# Varying a minibinder against a sterol-binding protein

The surface this binder covers is a mostly helical patch on a sterol-binding protein from the Terrabacteria group. Methionine, leucine, isoleucine and tryptophan side chains make much of it nonpolar, while several lysines add positive charge.

Target sequence: MATLEECQQAIDGLAQKIQESGDKSGLGERTLSCHVSDLDVTFHGTLRRGELVDVTTQPQPKAQIRFTATSDDLVAMVDGSLDMAKAWLTKRVKVEASMMDILKLKAML

Starting binder, 84 residues: SSFERFEREIRALQRLIDLVIRLIDEGEEERAERAYEELKRRIARLFGGEGLGEEELEELYSDAYLFVVAVLEELLEEMRRAAQ

The binder's first helix lies against target Leu103 and Ala107, and its second against target Met99 and Met100. The third runs from target Met99 to Trp88, and the fourth reaches target Lys86. All complexes here are computer models, and all binding outcomes are predictions drawn from them, not measurements.

Each trial mutates the best binder so far, called the incumbent, and compares the variant with it.

## Trial 1: L66P

Binder Leu66, in the third helix, rests against target Trp88 and becomes proline. Benchmarked against the incumbent, the variant ranks far lower for predicted binding. No reliable complex emerges. Proline lacks the backbone NH that a helix needs, so it may distort the helix as well as shrink the contact. The starting design stays.

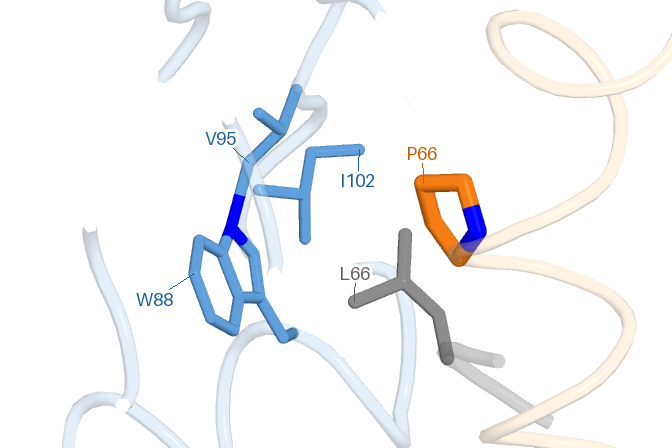
L66P beside target Trp88, Val95 and Ile102, with the old side chain gray, the new one orange and target residues blue. Throughout, dashed lines are the polar contacts of just the one model drawn; some don't hold up in repeat predictions, and the text doesn't count them.

## Trial 2: D25F/Y65W

Binder Asp25, salt-bridged to target Lys24, becomes phenylalanine. Binder Tyr65, touching target Met99, Ile102 and Leu103, becomes tryptophan. The pair is predicted to make a much looser binder than the incumbent and is dropped. Its placement is uncertain. The larger ring at 65 may crowd the interface, but neither mutation is tested alone.

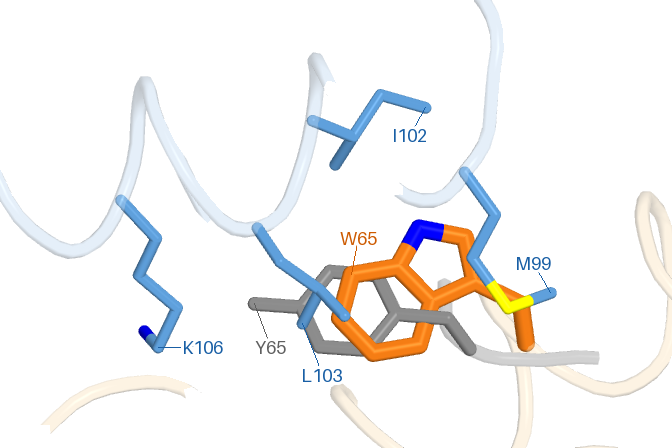
Y65W among target Met99, Ile102, Leu103 and Lys106.

## Trial 3: L66A

Alanine trims binder Leu66, a partner of target Trp88, to a methyl group. This severely impairs modelled binding, so leucine stays. The variant finds no convincing position on the target. Because alanine suits helices well, the likely cause is the missing nonpolar bulk.

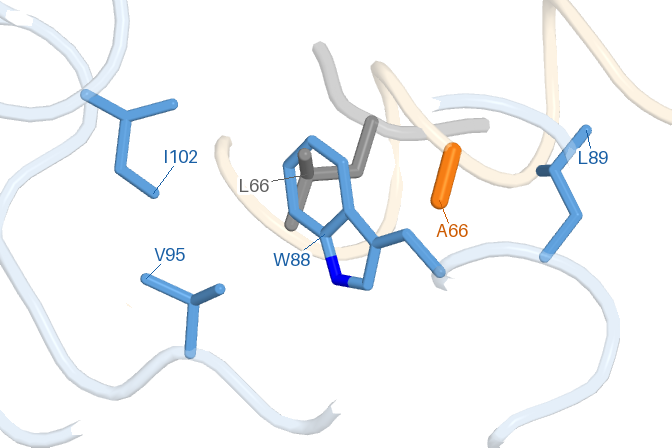
L66A with target Trp88, Leu89, Val95 and Ile102.

## Trial 4: Y65L/L66F

Leucine replaces binder Tyr65 against target Met99, Ile102 and Leu103, while phenylalanine replaces binder Leu66 against target Trp88. Given both, the binder is expected to bind far worse, and the incumbent stands. No trustworthy contacts can be read. Both positions remain hydrophobic, which suggests that shape matters at one or both.

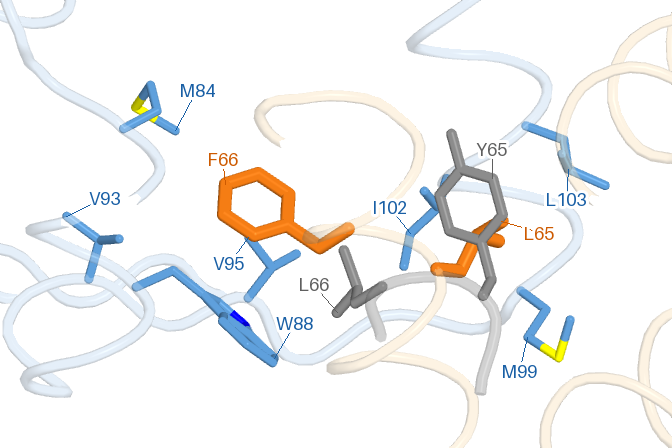
Y65L/L66F with target residues including Trp88, Met99, Ile102 and Leu103.

## Trial 5: Y61E

Binder Tyr61, in the third helix, leans on target Met99 and becomes glutamate. The variant ranks far below the incumbent for computed binding and is set aside. Its docking is unresolved. Aromatic rings associate favorably with methionine, and a carboxylate, which prefers water, is probably a poor substitute.

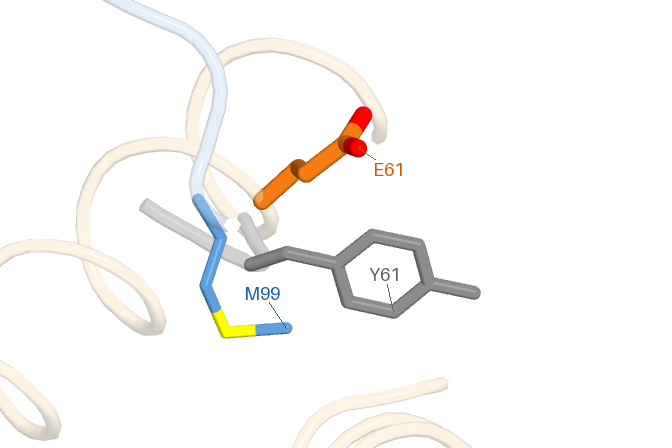
Y61E near target Met99, with the variant laid onto the earlier design's pose.

## Trial 6: Y61D

Aspartate now replaces the same binder tyrosine beside target Met99. The prediction is a much looser binder, so Tyr61 stays. Again there is no dependable complex. Two acids of different lengths fare alike, pointing to the lost ring or the added charge more than to reach.

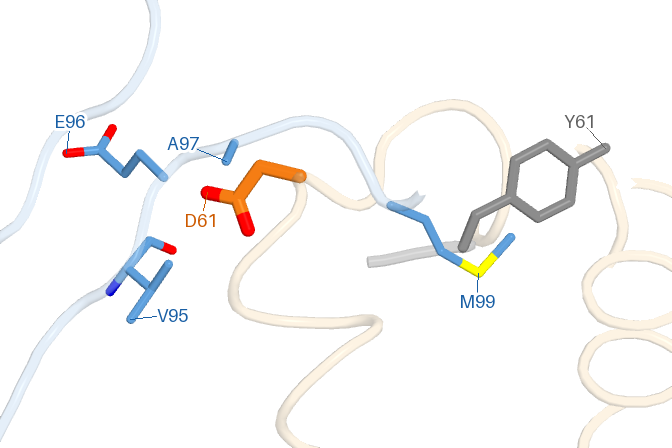
Y61D overlaid on the earlier design's pose, with target Val95, Glu96, Ala97 and Met99.

## Trial 7: I24G/E58R

Binder Ile24, which contacts target Ser25, Leu103, Lys104 and Ala107, becomes glycine. Binder Glu58, which only grazes target Ser98 and Met99, becomes arginine. Together they sharply weaken predicted binding and are discarded. The bound arrangement is unclear. Glycine removes a broad contact and may loosen the first helix, though the charge reversal could also contribute.

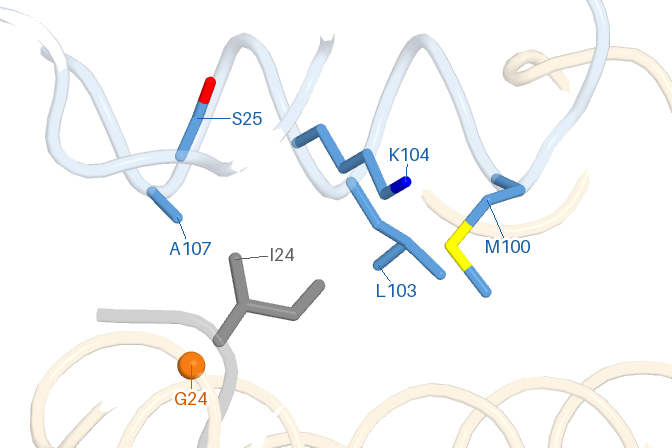
I24G superimposed on the earlier design's pose, with target Ser25, Met100, Leu103, Lys104 and Ala107.

## Trial 8: D25M/Y65D

Methionine replaces binder Asp25, the partner of target Lys24, and aspartate replaces binder Tyr65 against target Met99, Ile102 and Leu103. With these mutations, the binder is expected to hold the target far less well, and neither is kept. It cannot be placed with confidence. Burying an acid among nonpolar side chains is a plausible cost, although position 25 may share responsibility.

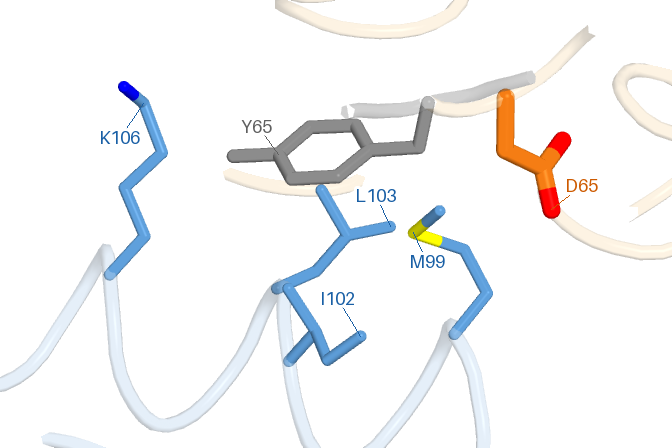
Y65D among target Met99, Ile102, Leu103 and Lys106.

## Trial 9: L66V

Valine takes the place of binder Leu66 against target Trp88. Compared with the incumbent, the variant ranks far lower for modelled binding, and leucine is retained. No clear binding mode appears. Valine is nonpolar but shorter and less comfortable in a helix. Together with alanine and proline, it suggests that this site needs leucine's reach.

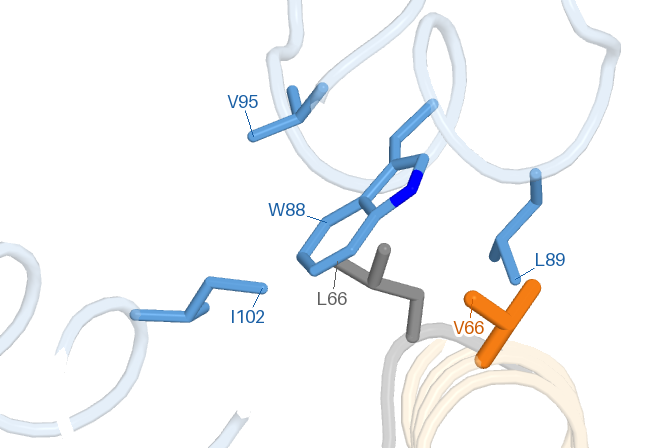
L66V with target Trp88, Leu89, Val95 and Ile102.

## Trial 10: L39M/E58P

Binder Leu39, which meets target Met99 from the second helix, becomes methionine. Binder Glu58, at the fringe of target Ser98 and Met99, becomes proline. The computed result is a much looser binder, leaving the incumbent in place. The interface is poorly defined. Proline may strain the third helix, or flexible methionine may fit less snugly; this pairing cannot distinguish them.

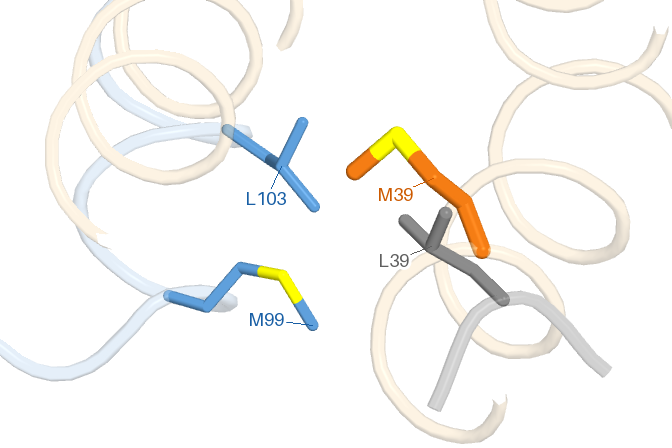
L39M laid onto the earlier design's pose, near target Met99 and Leu103.

## Trial 11: E33R

Binder Glu33, in the second helix, just brushes target Met100 and becomes arginine. This greatly impairs predicted binding and is not adopted. The variant has no reliable placement, and so faint a starting contact does not explain the loss. Repulsion from the target's lysines is one possibility.

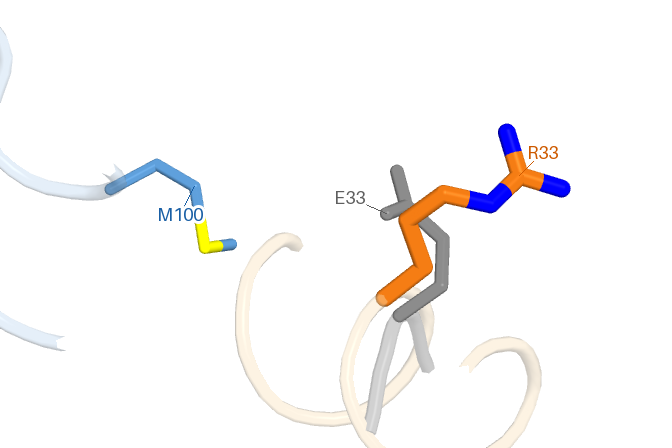
E33R beside target Met100.

## Trial 12: I21R/L66N

Arginine replaces binder Ile21, which lies against target Leu103, Lys106 and Ala107, and asparagine replaces binder Leu66 at target Trp88. Given this pair, the binder is predicted to bind far worse, so the incumbent continues. No credible complex results. Two nonpolar contacts turn polar at once, one bringing positive charge near a lysine, and either could account for the drop.

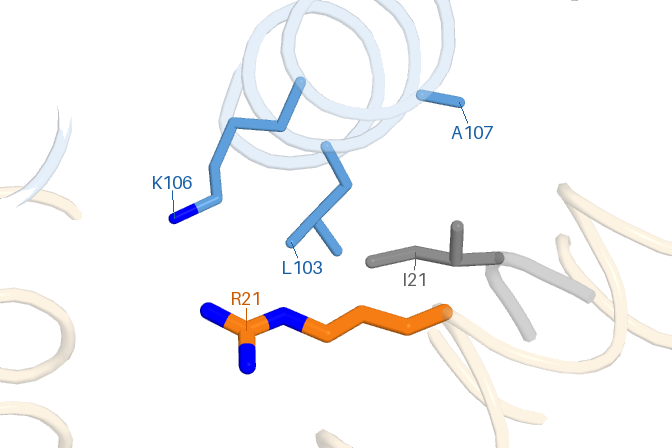
I21R with target Leu103, Lys106 and Ala107.

## Trial 13: L39V/E74D

Two binder side chains shorten: Leu39, touching target Met99, becomes valine, and Glu74, salt-bridged to target Lys86, becomes aspartate. Against the incumbent, the variant ranks far lower for computed binding and is dropped. Its position on the target is unsettled. Each mutation preserves chemical character, so lost reach at either site is a reasonable guess.

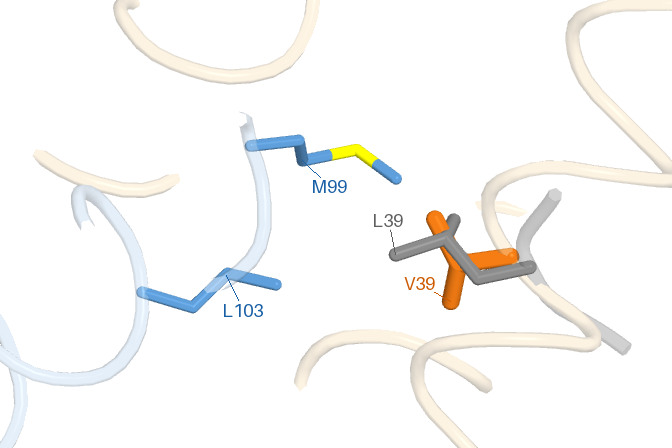
L39V overlaid on the earlier design's pose, with target Met99 and Leu103.

## Trial 14: S62V

Binder Ser62, in the third helix, hydrogen-bonds to the backbone of target Ala97 and becomes valine. S62V is predicted to make a much tighter binder, and this variant becomes the incumbent.

Valine gives up the hydrogen bond and nestles against target Met99 and Ile102. Burying nonpolar surface probably repays more than a hydrogen bond that water could also supply.

Other contacts shift too. Binder Val20 meets target Leu103, and binder Glu58 contacts target Ser98 and hydrogen-bonds to the backbone of Met99. Binder Ala70 leaves target Leu89, and binder Glu74 loses its salt bridge to target Lys86.

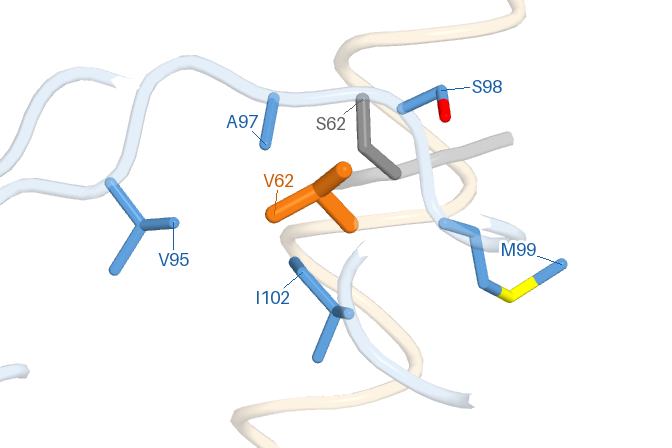
S62V with target Val95, Ala97, Ser98, Met99 and Ile102.

## Trial 15: F67D

In the incumbent, which now carries S62V, Phe67 sits against target Trp88 and becomes aspartate. The mutation severely weakens modelled binding, so phenylalanine stays. No firm bound structure is obtained. A small charged group probably cannot replace an aromatic ring against tryptophan's broad surface.

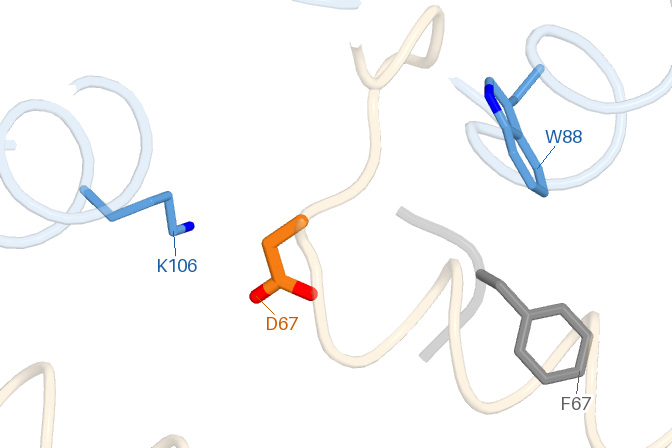
F67D superimposed on the earlier design's pose, with target Trp88 and Lys106.

## Trial 16: Y36M

Binder Tyr36, in the second helix, touches target Met99, Met100 and Leu103 and hydrogen-bonds to the Met100 backbone. Given methionine here, the binder is expected to bind far worse, and the incumbent holds.

Methionine reaches the same three residues but makes no hydrogen bond. Farther away, binder Phe67, Ala70 and Val71 lose contact with target Trp88, Met84 and Ala85, respectively. Tyrosine may therefore help set the angle of the whole binder.

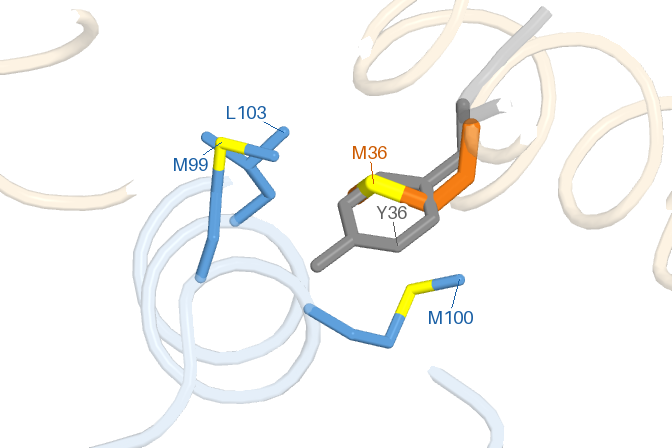
Y36M among target Met99, Met100 and Leu103.

## Trial 17: Y36F

Phenylalanine keeps the ring of binder Tyr36 and removes the hydroxyl that bonds to the backbone of target Met100. The variant ranks lower than the incumbent for predicted binding, so tyrosine stays.

The ring still touches target Met99, Met100 and Leu103, but the same distant contacts disappear as with methionine. This comparison isolates the hydroxyl's value, and the milder loss suggests that the ring contributes as well.

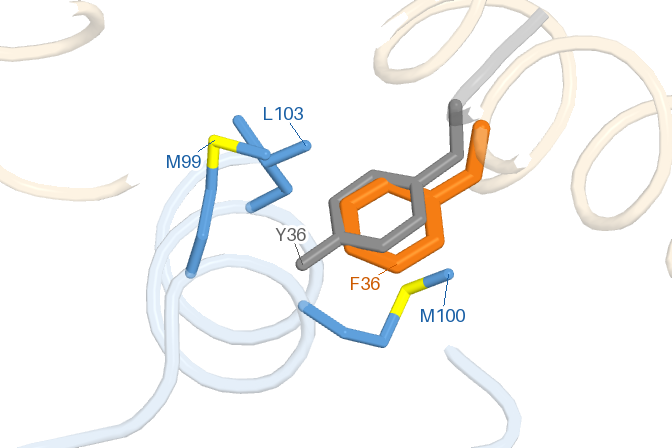
Y36F among target Met99, Met100 and Leu103.

## Trial 18: L39F

Binder Leu39, next to target Met99, grows to phenylalanine. Relative to the incumbent, the variant is modelled as a much looser binder and is discarded.

The new ring makes no lasting target contact. Binder Tyr36 loses its hydrogen bond, and binder Val20 and Ile43 part from target Leu103 and Met99, respectively. Binder Glu29 gains a salt bridge to target Lys104, and binder Val62 and Leu66 gain contacts with target Trp88 and Ala85, evidently without compensating. The extra bulk probably shifts how the helices sit.

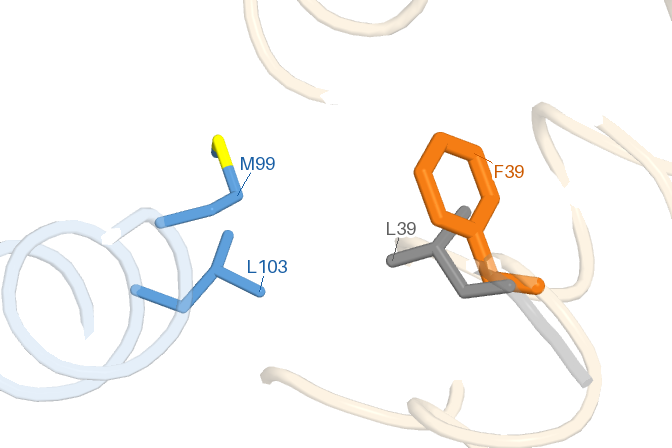
L39F near target Met99 and Leu103.

## Trial 19: D25A/L72D

Binder Asp25, which in the incumbent only skims target Lys24 and Ala107, becomes alanine. Binder Leu72, a loop residue with no consistent target contact, becomes aspartate. The pair greatly improves predicted binding, and both are carried forward.

Binder Asp72 forms a salt bridge with target Lys86, while binder Ala25 remains marginal. Binder Leu66 gains target Ala85, binder Ala70 trades target Met84 for Lys86, and binder Val20 and Val71 lose target Leu103 and Ala85. The new charge pair is a likely contributor, but alanine may also steady the first helix, and neither mutation is isolated.

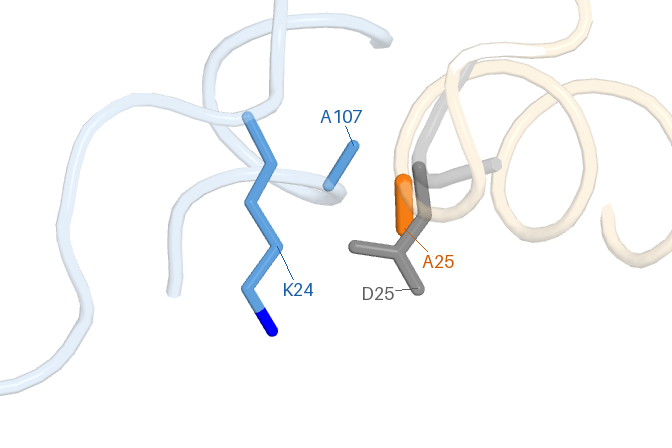
D25A beside target Lys24 and Ala107.

## The resulting design

The best design overall carries D25A/S62V/L72D. It ranks far above the start for predicted binding, and its interface is modelled with confidence.

Final sequence: SSFERFEREIRALQRLIDLVIRLIAEGEEERAERAYEELKRRIARLFGGEGLGEEELEELYVDAYLFVVAVDEELLEEMRRAAQ

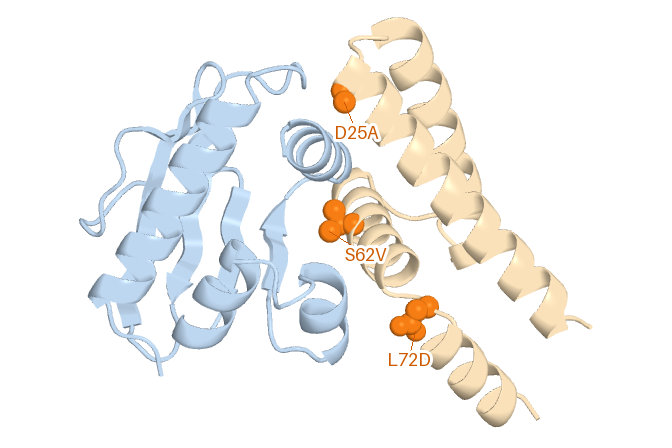
The whole final complex, with the target pale blue, the binder pale orange and side chains that differ from the start as orange spheres.

## What this target wants from a binder

The predictions favor a closely fitted nonpolar cover over target Met99, Ile102 and Leu103. Binder Leu39, Ile43, Tyr61, Val62 and Tyr65 surround the methionine, with valine clearly preferred to serine at 62, while binder Ile21 and Ile24 cover target Leu103 and Ala107. Binder position 36 does best with tyrosine, which offers both a ring and a hydrogen bond to the target backbone.

At target Trp88, the models favor leucine at binder position 66 and phenylalanine at 67. At the rim, they favor an acid at 72 facing target Lys86, at least alongside alanine at 25.

They argue against acids at binder positions 61 and 67, shorter side chains or proline at 66, phenylalanine at 39 and arginine at 33. Support for keeping binder Ile21, Ile24, Glu58 and Tyr65 is less direct, since these change only in pairs.